# Tuning an antibody Fv against the bacterial protein YhbY

The starting design was an antibody Fv, a paired VH and VL, set against YhbY, a bacterial RNA-binding protein involved in ribosome assembly. All structures and outcomes here came from a prediction model, and real binding may differ.

Target sequence: MAELTGAQRKYLRGMAHYLKPVVQVGKNGLTDAVVESIDEALDIHELIKVRISDPGGQKRELSHEIADRTGSAWVGMVGFVLTLYRQQADPEKRTIELPG

Starting design: VH: EVKLEESGGGLVQPGGSMKLSCATSGFTSNINFMDWVRQSPEKGLEWVAEIMMTNDDPATYYAESVKGRFTISRDDSKRRVYLQMNTLRAEDTGIYYCTGETLPISGFAYWGQGTLVTVSA VL: DVVMTQTPLSLPVSLGNQASISCRSSQSFQGKLLLNFLHWYLQKPGQSPKLLIYKLSNRYSGVPDRFSGSGSGTDFTLKISRVEAEDLGVYFCSQNLNEPPTFGSGTKLEIK

The predicted pose of the binder on its target:
Amino acid sequence: MAELTGAQRKYLRGMAHYLKPVVQVGKNGLTDAVVESIDEALDIHELIKVRISDPGGQKRELSHEIADRTGSAWVGMVGFVLTLYRQQADPEKRTIELPG
Amino acid sequence: EVKLEESGGGLVQPGGSMKLSCATSGFTSNINFMDWVRQSPEKGLEWVAEIMMTNDDPATYYAESVKGRFTISRDDSKRRVYLQMNTLRAEDTGIYYCTGETLPISGFAYWGQGTLVTVSA
Amino acid sequence: DVVMTQTPLSLPVSLGNQASISCRSSQSFQGKLLLNFLHWYLQKPGQSPKLLIYKLSNRYSGVPDRFSGSGSGTDFTLKISRVEAEDLGVYFCSQNLNEPPTFGSGTKLEIK
């Protein structure tokens, strides 16, 4: 995944404003099942929100681990809600056209 | 085949309480949210509440008109989703549907038959 | 909340003719990502609503190809190319992008 430009990240954050979280990383953390759920959601929507339940206060480190394990771009995080982007490999299934 | 079946509706006085239940059966592993949607002649279809199905610590969401009065919950061992309704009002009258959302659809893919709630003096 | 406005509220049609139902949203849905949250439901007499069209234009399982959905921005259309008796009922558009999800007021399809 090519690194997002500042303009692209801003565009994605703007679009993400409308989205609700569709996956949650619960108190059991980033299990294989949760990773699979995030992979599926990224394949369908390309831009998703993930809610992180993190009582230990290490949500930012976990958020980057999520992006790494799913091969997605870390777009931003507001409170406990992480925004991820991963372009769909099949051009016919893409839903997002990035600026630039 | 996914099946959803609501129960627990009936007649209740304003200010009263009632608990709805939704029994789930079939292959429900692809349902990522369960919702309650109600229908009345005055307001049509109105979303009420939502619970995440994909983890042990589920997020819940509520329509503004029911916040503080209604609680959505689930019991995975019994394969049920519940709607606890407190401080009921006449405007809560309607048919209450249990629904299931899936990621590929991002909408209400599965609906139960509905259970009627009547709030009347 | 996003308001979904349907027209007409009642649509009498002869069997075999085309029916067209309009839905207008108070918020613009531009681009394929946002349009993925536009859906249509059919409630046949005495039944609960059922998913008909999802993601603007995809027919749900078992839905005949005489049903089609289209649109962009704020204007969406459901078409039935050849109305059959089994198509009677109330059609609802909806959005599931913004919280809360909202539905149109419904269009009742009736046979003339």

Residues are numbered sequentially along each chain, not by an antibody scheme. VH Phe33 and Met52 lay along the target's Lys20 to Gln24 stretch, where a loop runs into a strand, and VH Asn55 and Asp57 hydrogen-bonded to Gln24. VH Glu50 and Glu101 formed salt bridges with the target's Lys20, while CDR-H3 rested against the helix carrying Ala41, Ile44 and His45. VL covered the target's Met15, Tyr18 and Leu19 and reached across to Thr95.

## Candidate 1: VH Ser29Phe and VL Gly31Pro

This pair made the design much less likely to bind, by the model, which could no longer place the Fv with confidence. Neither original residue, in CDR-H1 and CDR-L1 respectively, had steady contact with the target, so lost contacts do not explain the result. Proline restricts a backbone far more than glycine and may have reshaped its loop.

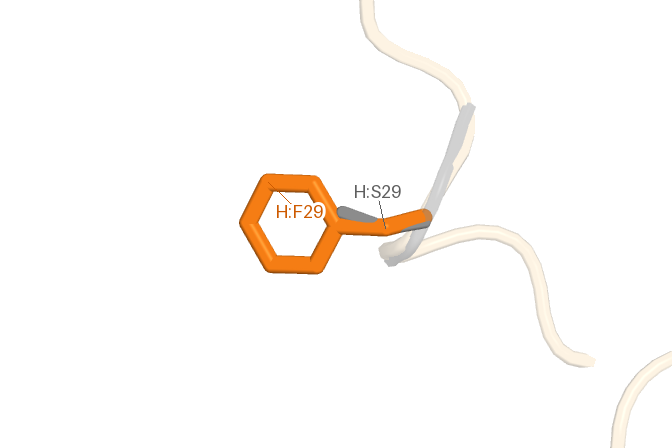
VH Ser29Phe laid onto the earlier design's pose, with the old side chain gray, the new one orange and no target residue (blue in the close-ups) near enough to draw. Throughout, dashed lines are the polar contacts of just the one model drawn; the description keeps to bonds found in a majority of the models.

## Candidate 2: VH Leu103Glu and VL Leu34Phe

The predicted chance of binding fell sharply, and no reliable pose emerged. VH Leu103, in CDR-H3, had packed against the target's Val22, Glu40 and Ala41, whereas VL Leu34 only grazed Tyr18. A carboxylate would plausibly be unwelcome on a largely nonpolar patch beside another glutamate, though the VL mutation may have contributed.

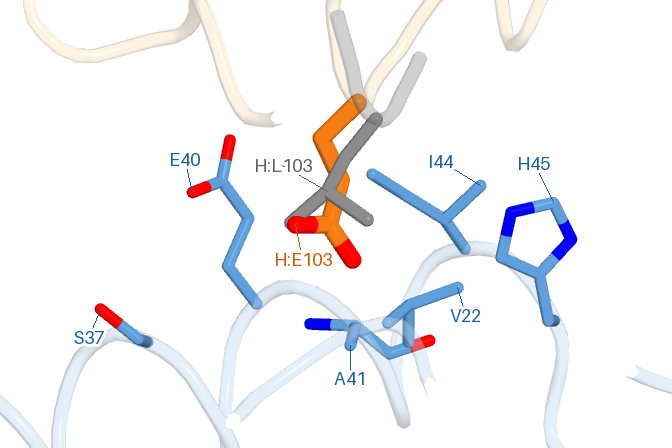
VH Leu103Glu laid onto the earlier design's pose, near the target's Val22, Glu40, Ala41, Ile44 and His45.

## Candidate 3: VH Leu103Phe and VL Asn98Arg

The model judged this candidate far less likely to bind and found no convincing placement for it. Phenylalanine kept VH position 103 hydrophobic, but its rigid ring may have been too large for the space between the target's Val22 and the helix. VL Asn98, in CDR-L3, had only brushed the target's Tyr18, and a long, charged arginine there could also have interfered.

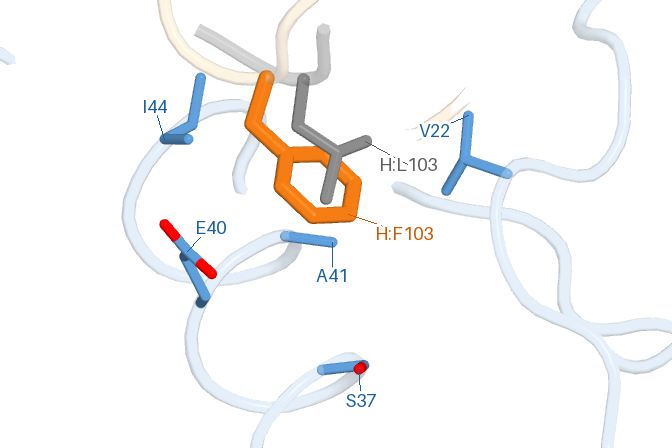
VH Leu103Phe beside the target's Val22, Ser37, Glu40, Ala41 and Ile44.

## Candidate 4: VH Thr54Lys and VL Asn98Gly

With these mutations the design was more likely to bind, by the model, and it became the best design so far. The mutated residues offered little explanation: VH position 54, in CDR-H2, had no steady contact before or after, and VL position 98 still just skimmed the target's Tyr18. Elsewhere, VH Asn32 gained a hydrogen bond to the backbone of the target's Val22, which suggests a small shift in fit. Both mutations were carried forward.

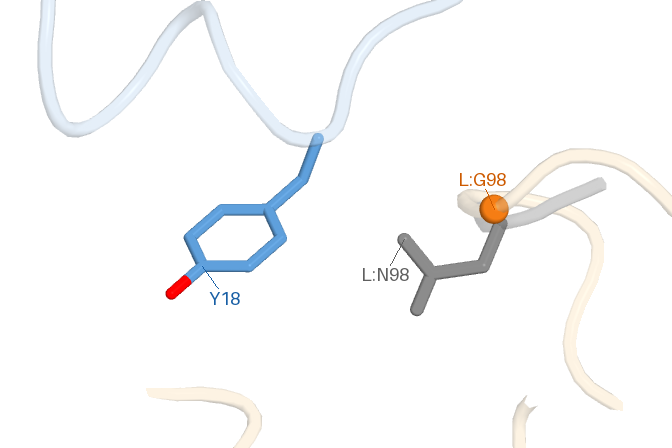
VL Asn98Gly next to the target's Tyr18.

## Candidate 5: VH Pro58Lys and VL Leu33Asn

Binding became much less likely in the prediction, with no trustworthy pose. VL Leu33, in CDR-L1, had nestled among the target's Met15, His45, Leu47 and Ile96 and made a backbone hydrogen bond with Thr95. A small polar amide probably suited those mostly greasy surroundings poorly. VH Pro58 hardly touched the target's Gln24, but replacing it might have loosened CDR-H2.

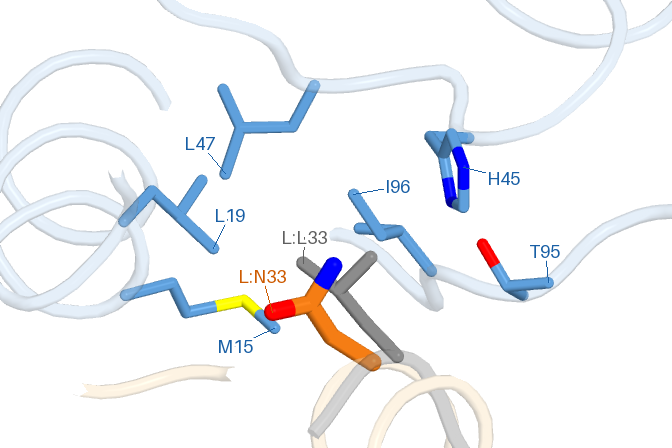
VL Leu33Asn among the target's Met15, Leu19, His45, Leu47, Thr95 and Ile96.

## Candidate 6: VL Asn36Phe and VL Phe37Leu

By the model, this candidate was less likely to bind than the best design so far. The new VL Phe36 packed against the target's Thr95, which asparagine had only brushed, and VL Phe29 picked up Tyr18. However, VL Leu37 lost the phenylalanine's contacts with the target's Leu19 and His45. VL Leu33 also slipped off His45 and Leu47, and the VH Asn32 hydrogen bond disappeared. Moving the ring along CDR-L1 seems to have disturbed the wider fit.

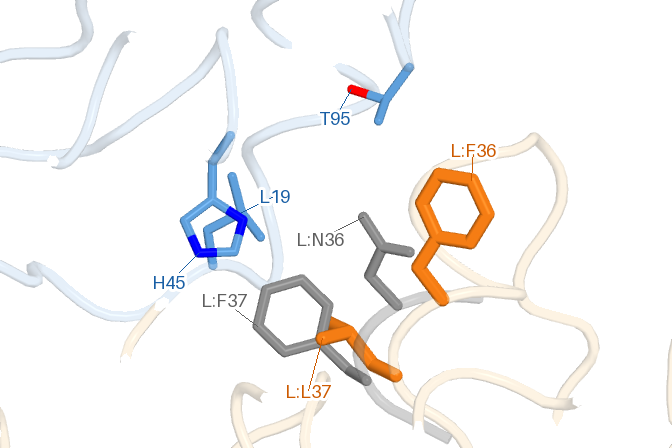
VL Asn36Phe and Phe37Leu with the target's Leu19, His45 and Thr95.

## Candidate 7: VH Asp56Val and VL Leu33Asp

The model rated binding far less likely and could not settle on a pose. VH Asp56 had hydrogen-bonded to the target's Asn28, which a valine side chain cannot do. Aspartate at VL position 33 meanwhile put a charge where leucine had met the target's Met15, Leu47 and Ile96. Either change could have been costly.

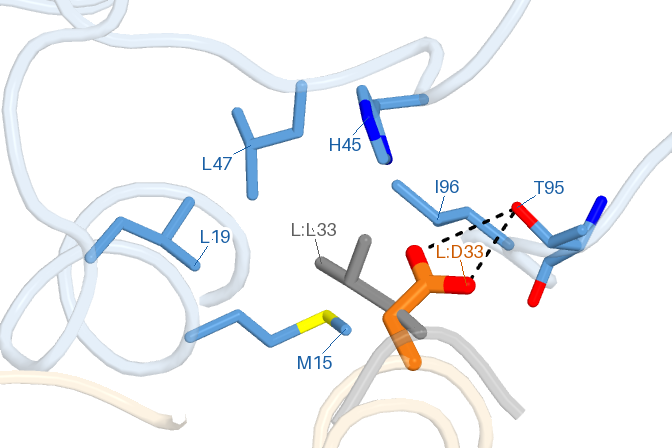
VL Leu33Asp among the target's Met15, Leu19, His45, Leu47, Thr95 and Ile96.

## Candidate 8: VH Asn55Thr and VL Leu97Trp

The predicted likelihood of binding stayed about the same, and neither mutation was kept. VH Thr55 still packed against the target's Gln24 but lacked asparagine's hydrogen bond to its backbone. Possibly in compensation, VH Asp56 gained contact with the target's Gly26 and a bond to the Asn28 backbone. In CDR-L3, VL Trp97 lay against the target's Tyr18 as leucine had, with no new partner for its larger ring.

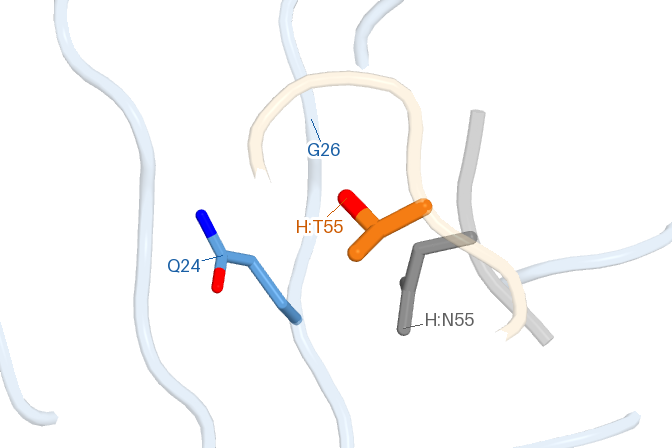
VH Asn55Thr beside the target's Gln24 and Gly26.

## Candidate 9: VH Pro104Arg

This single mutation raised the modelled likelihood of binding and was carried forward. Proline had packed against the target's Ile44, while arginine only grazed it, so the contacts do not account for the gain. Removing proline's constraint may have let CDR-H3 settle better, or the positive charge may have suited a target helix with acidic residues nearby.

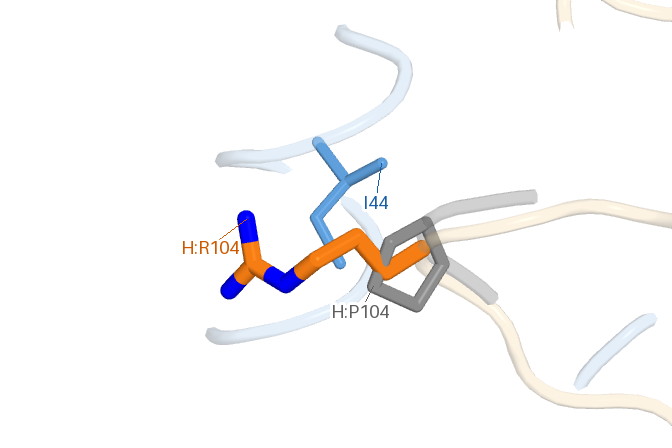
VH Pro104Arg next to the target's Ile44.

## Candidate 10: VL Phe37Met

The design was about as likely to bind as before, by the model. Phenylalanine had packed against the target's Leu19, and methionine made no steady contact, so that packing appeared dispensable. This hints that candidate 6 suffered from more than the loss of this ring. VL Phe37 stayed.

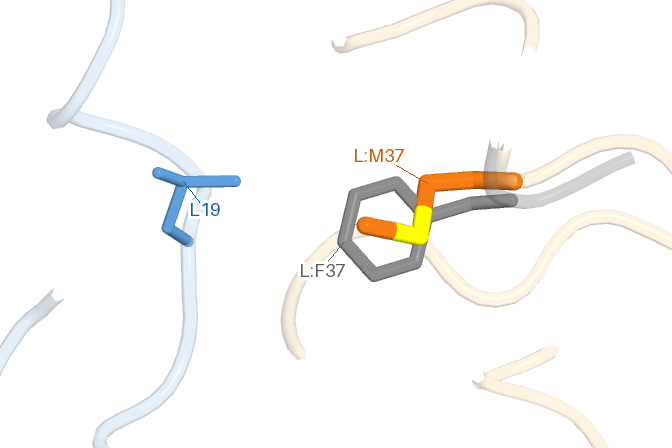
VL Phe37Met next to the target's Leu19.

## Candidate 11: VH Glu101Lys

Reversing this CDR-H3 charge left the predicted chance of binding essentially unchanged. The salt bridge to the target's Lys20 vanished, and the new lysine found no steady partner. VH Phe33 also lost contact with the target's Lys20, VH Met52 with Pro21, and VH Asp56 with Lys27. Perhaps VH Glu50 was enough to balance the charge on Lys20. The mutation was not adopted.

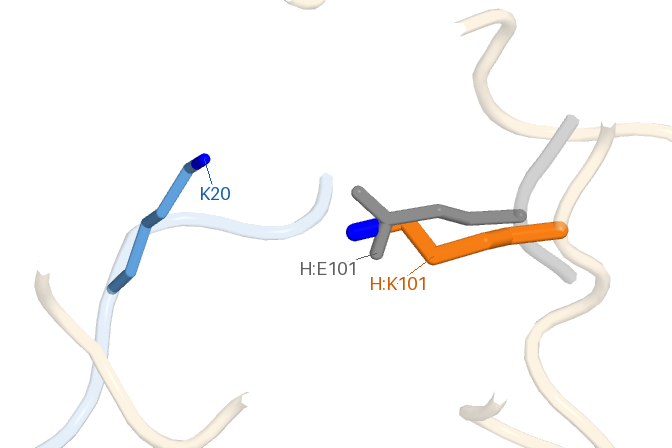
VH Glu101Lys next to the target's Lys20.

## Candidate 12: VH Asn55Gly and VH Ser106Asp

The model found this candidate more likely to bind, making it the best design so far. VH Gly55 gave up asparagine's hydrogen bond and packing at the target's Gln24, only skimming Gln24 and Val34. Its neighbors moved in: VH Lys54 formed a backbone-to-backbone hydrogen bond with Gln24, and VH Asp57 reached the target's Gly26 and the Lys27 backbone. Contacts were lost between VH Asp56 and Lys27, VH Ala59 and Gln24, and VL Gln27 and Tyr18.

Glycine's flexibility may have helped CDR-H2 lie along the target's strand. In CDR-H3, VH Asp106 kept serine's hydrogen bond to the target's His45, now with a charged partner for the histidine. Both mutations were kept, and their effects could not be separated.

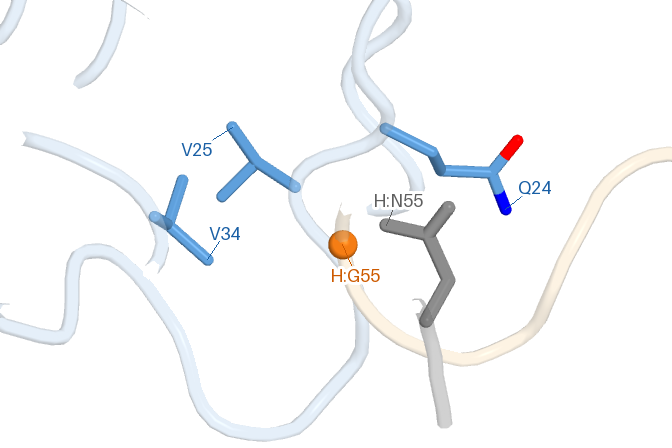
VH Asn55Gly near the target's Gln24, Val25 and Val34.

## Candidate 13: VH Asn32Leu and VH Asp57Gln

Together these made binding much less likely in the model. VH Leu32, in CDR-H1, packed against the target's Val22, which asparagine by then only brushed. VH Gln57 kept the backbone bond to the target's Gln24 and found Ser53, but lost aspartate's hold on Gly26 and Lys27, including the salt bridge. The bond from VH Lys54 to Gln24 and the packing of VH Asp56 on Asn28 also went. New contacts from VH Leu103 to the target's Glu40 and VL Leu33 to Ile96 apparently did not offset the disruption of CDR-H2.

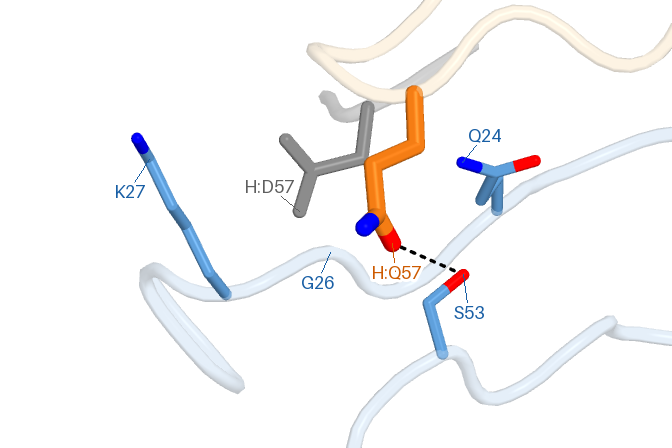
VH Asp57Gln with the target's Gln24, Gly26, Lys27 and Ser53.

## Candidate 14: VH Asp57Gln

On its own, this mutation made no real difference to the predicted likelihood of binding, and it was not kept. Glutamine lost the salt bridge and the contact with the target's Gly26, but still bonded to Gln24, packed against Lys27 and bonded to its backbone. VH Asp56 and Ala59 gained backbone bonds to Gln24. The previous drop therefore probably came from VH Asn32Leu, alone or in combination.

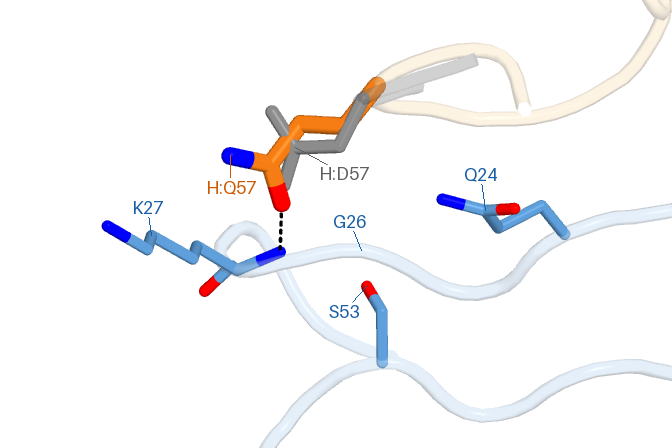
VH Asp57Gln near the target's Gln24, Gly26, Lys27 and Ser53.

## Candidate 15: VL Leu33Lys

Lysine here left the design less likely to bind, by the model. Leucine at this stage packed only against the target's Met15. Lysine added Leu19, Thr95 and Ile96 and hydrogen-bonded to His45, including its backbone. The cost of placing a charge in a mostly hydrophobic recess may have outweighed these contacts, which would also fit the results with asparagine and aspartate.

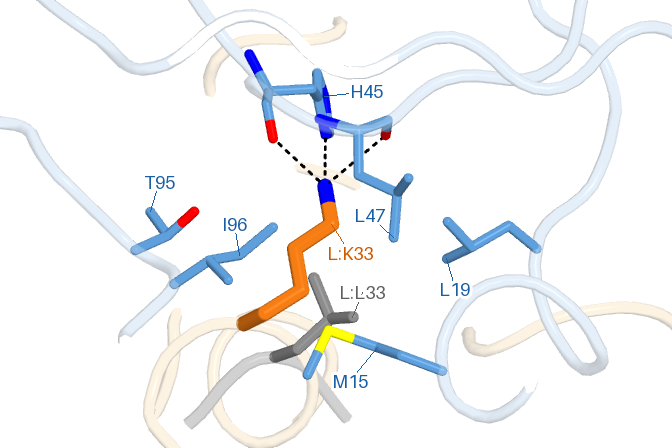
VL Leu33Lys among the target's Met15, Leu19, His45, Leu47, Thr95 and Ile96.

## Candidate 16: VH Asp56Gln and VH Leu103Val

The modelled chance of binding dropped steeply. VH Gln56 still touched the target's Gln24 and Asn28, but lost aspartate's hydrogen bonds to Asn28 and the Gly26 backbone. Both it and VH Asp57 stopped packing against Gly26. The shorter VH Val103 kept the target's Ala41 and Ile44 and its backbone bond to His45, but no longer packed against Val22 or His45. Either loss could explain the fall.

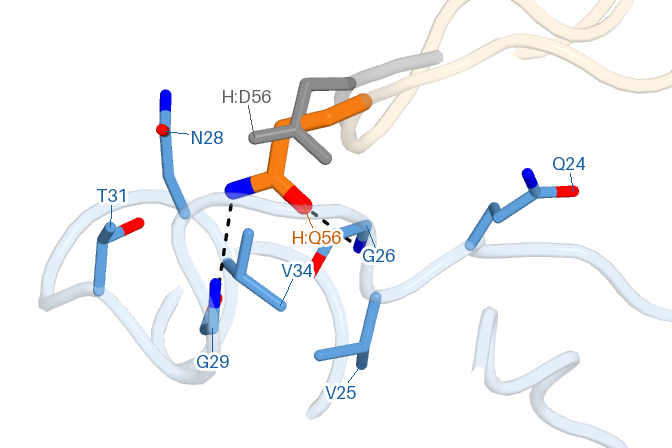
VH Asp56Gln near the target's Gln24, Gly26 and Asn28.

## The final design

Candidate 12 was the best overall, carrying VH Thr54Lys, Asn55Gly, Pro104Arg and Ser106Asp with VL Asn98Gly. By the model it was far more likely to bind than the starting design, although its interface was predicted with only moderate confidence.

Final design: VH: EVKLEESGGGLVQPGGSMKLSCATSGFTSNINFMDWVRQSPEKGLEWVAEIMMKGDDPATYYAESVKGRFTISRDDSKRRVYLQMNTLRAEDTGIYYCTGETLRIDGFAYWGQGTLVTVSA VL: DVVMTQTPLSLPVSLGNQASISCRSSQSFQGKLLLNFLHWYLQKPGQSPKLLIYKLSNRYSGVPDRFSGSGSGTDFTLKISRVEAEDLGVYFCSQNLGEPPTFGSGTKLEIK

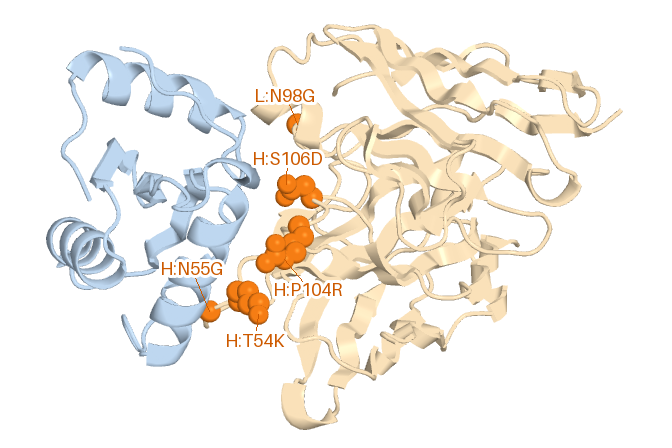
The whole final complex, with the target pale blue, the binder pale orange and side chains that differ from the start as orange spheres.

## What YhbY wants from a binder

The predictions favor a CDR-H2 that lies along the target from Val22 to Asn28, with VH Met52 supplying nonpolar packing and the backbones of VH positions 54, 56 and 57 bonding to Gln24. The best design had glycine at VH position 55 and a short, hydrogen-bonding aspartate at 56, while 57 accepted aspartate or glutamine.

Against the target's Ala41 to His45 helix, they favor leucine at VH position 103, arginine over proline at 104, and a hydrogen-bond partner for His45 at 106. Near the target's Met15, they favor a hydrophobic leucine at VL position 33. VH Phe33 and Glu50 met the target's Lys20, and VL Leu34 and Leu97 covered Tyr18, though none was tested alone. The salt bridges from VH Glu101 and Asp57 and the ring of VL Phe37 each looked dispensable.

The predictions argue against polar or charged residues at VL position 33, even ones that add contacts. They also caution against replacing VH Leu103 or Asp56 and against leucine at VH position 32, although those mutations were only tried in pairs.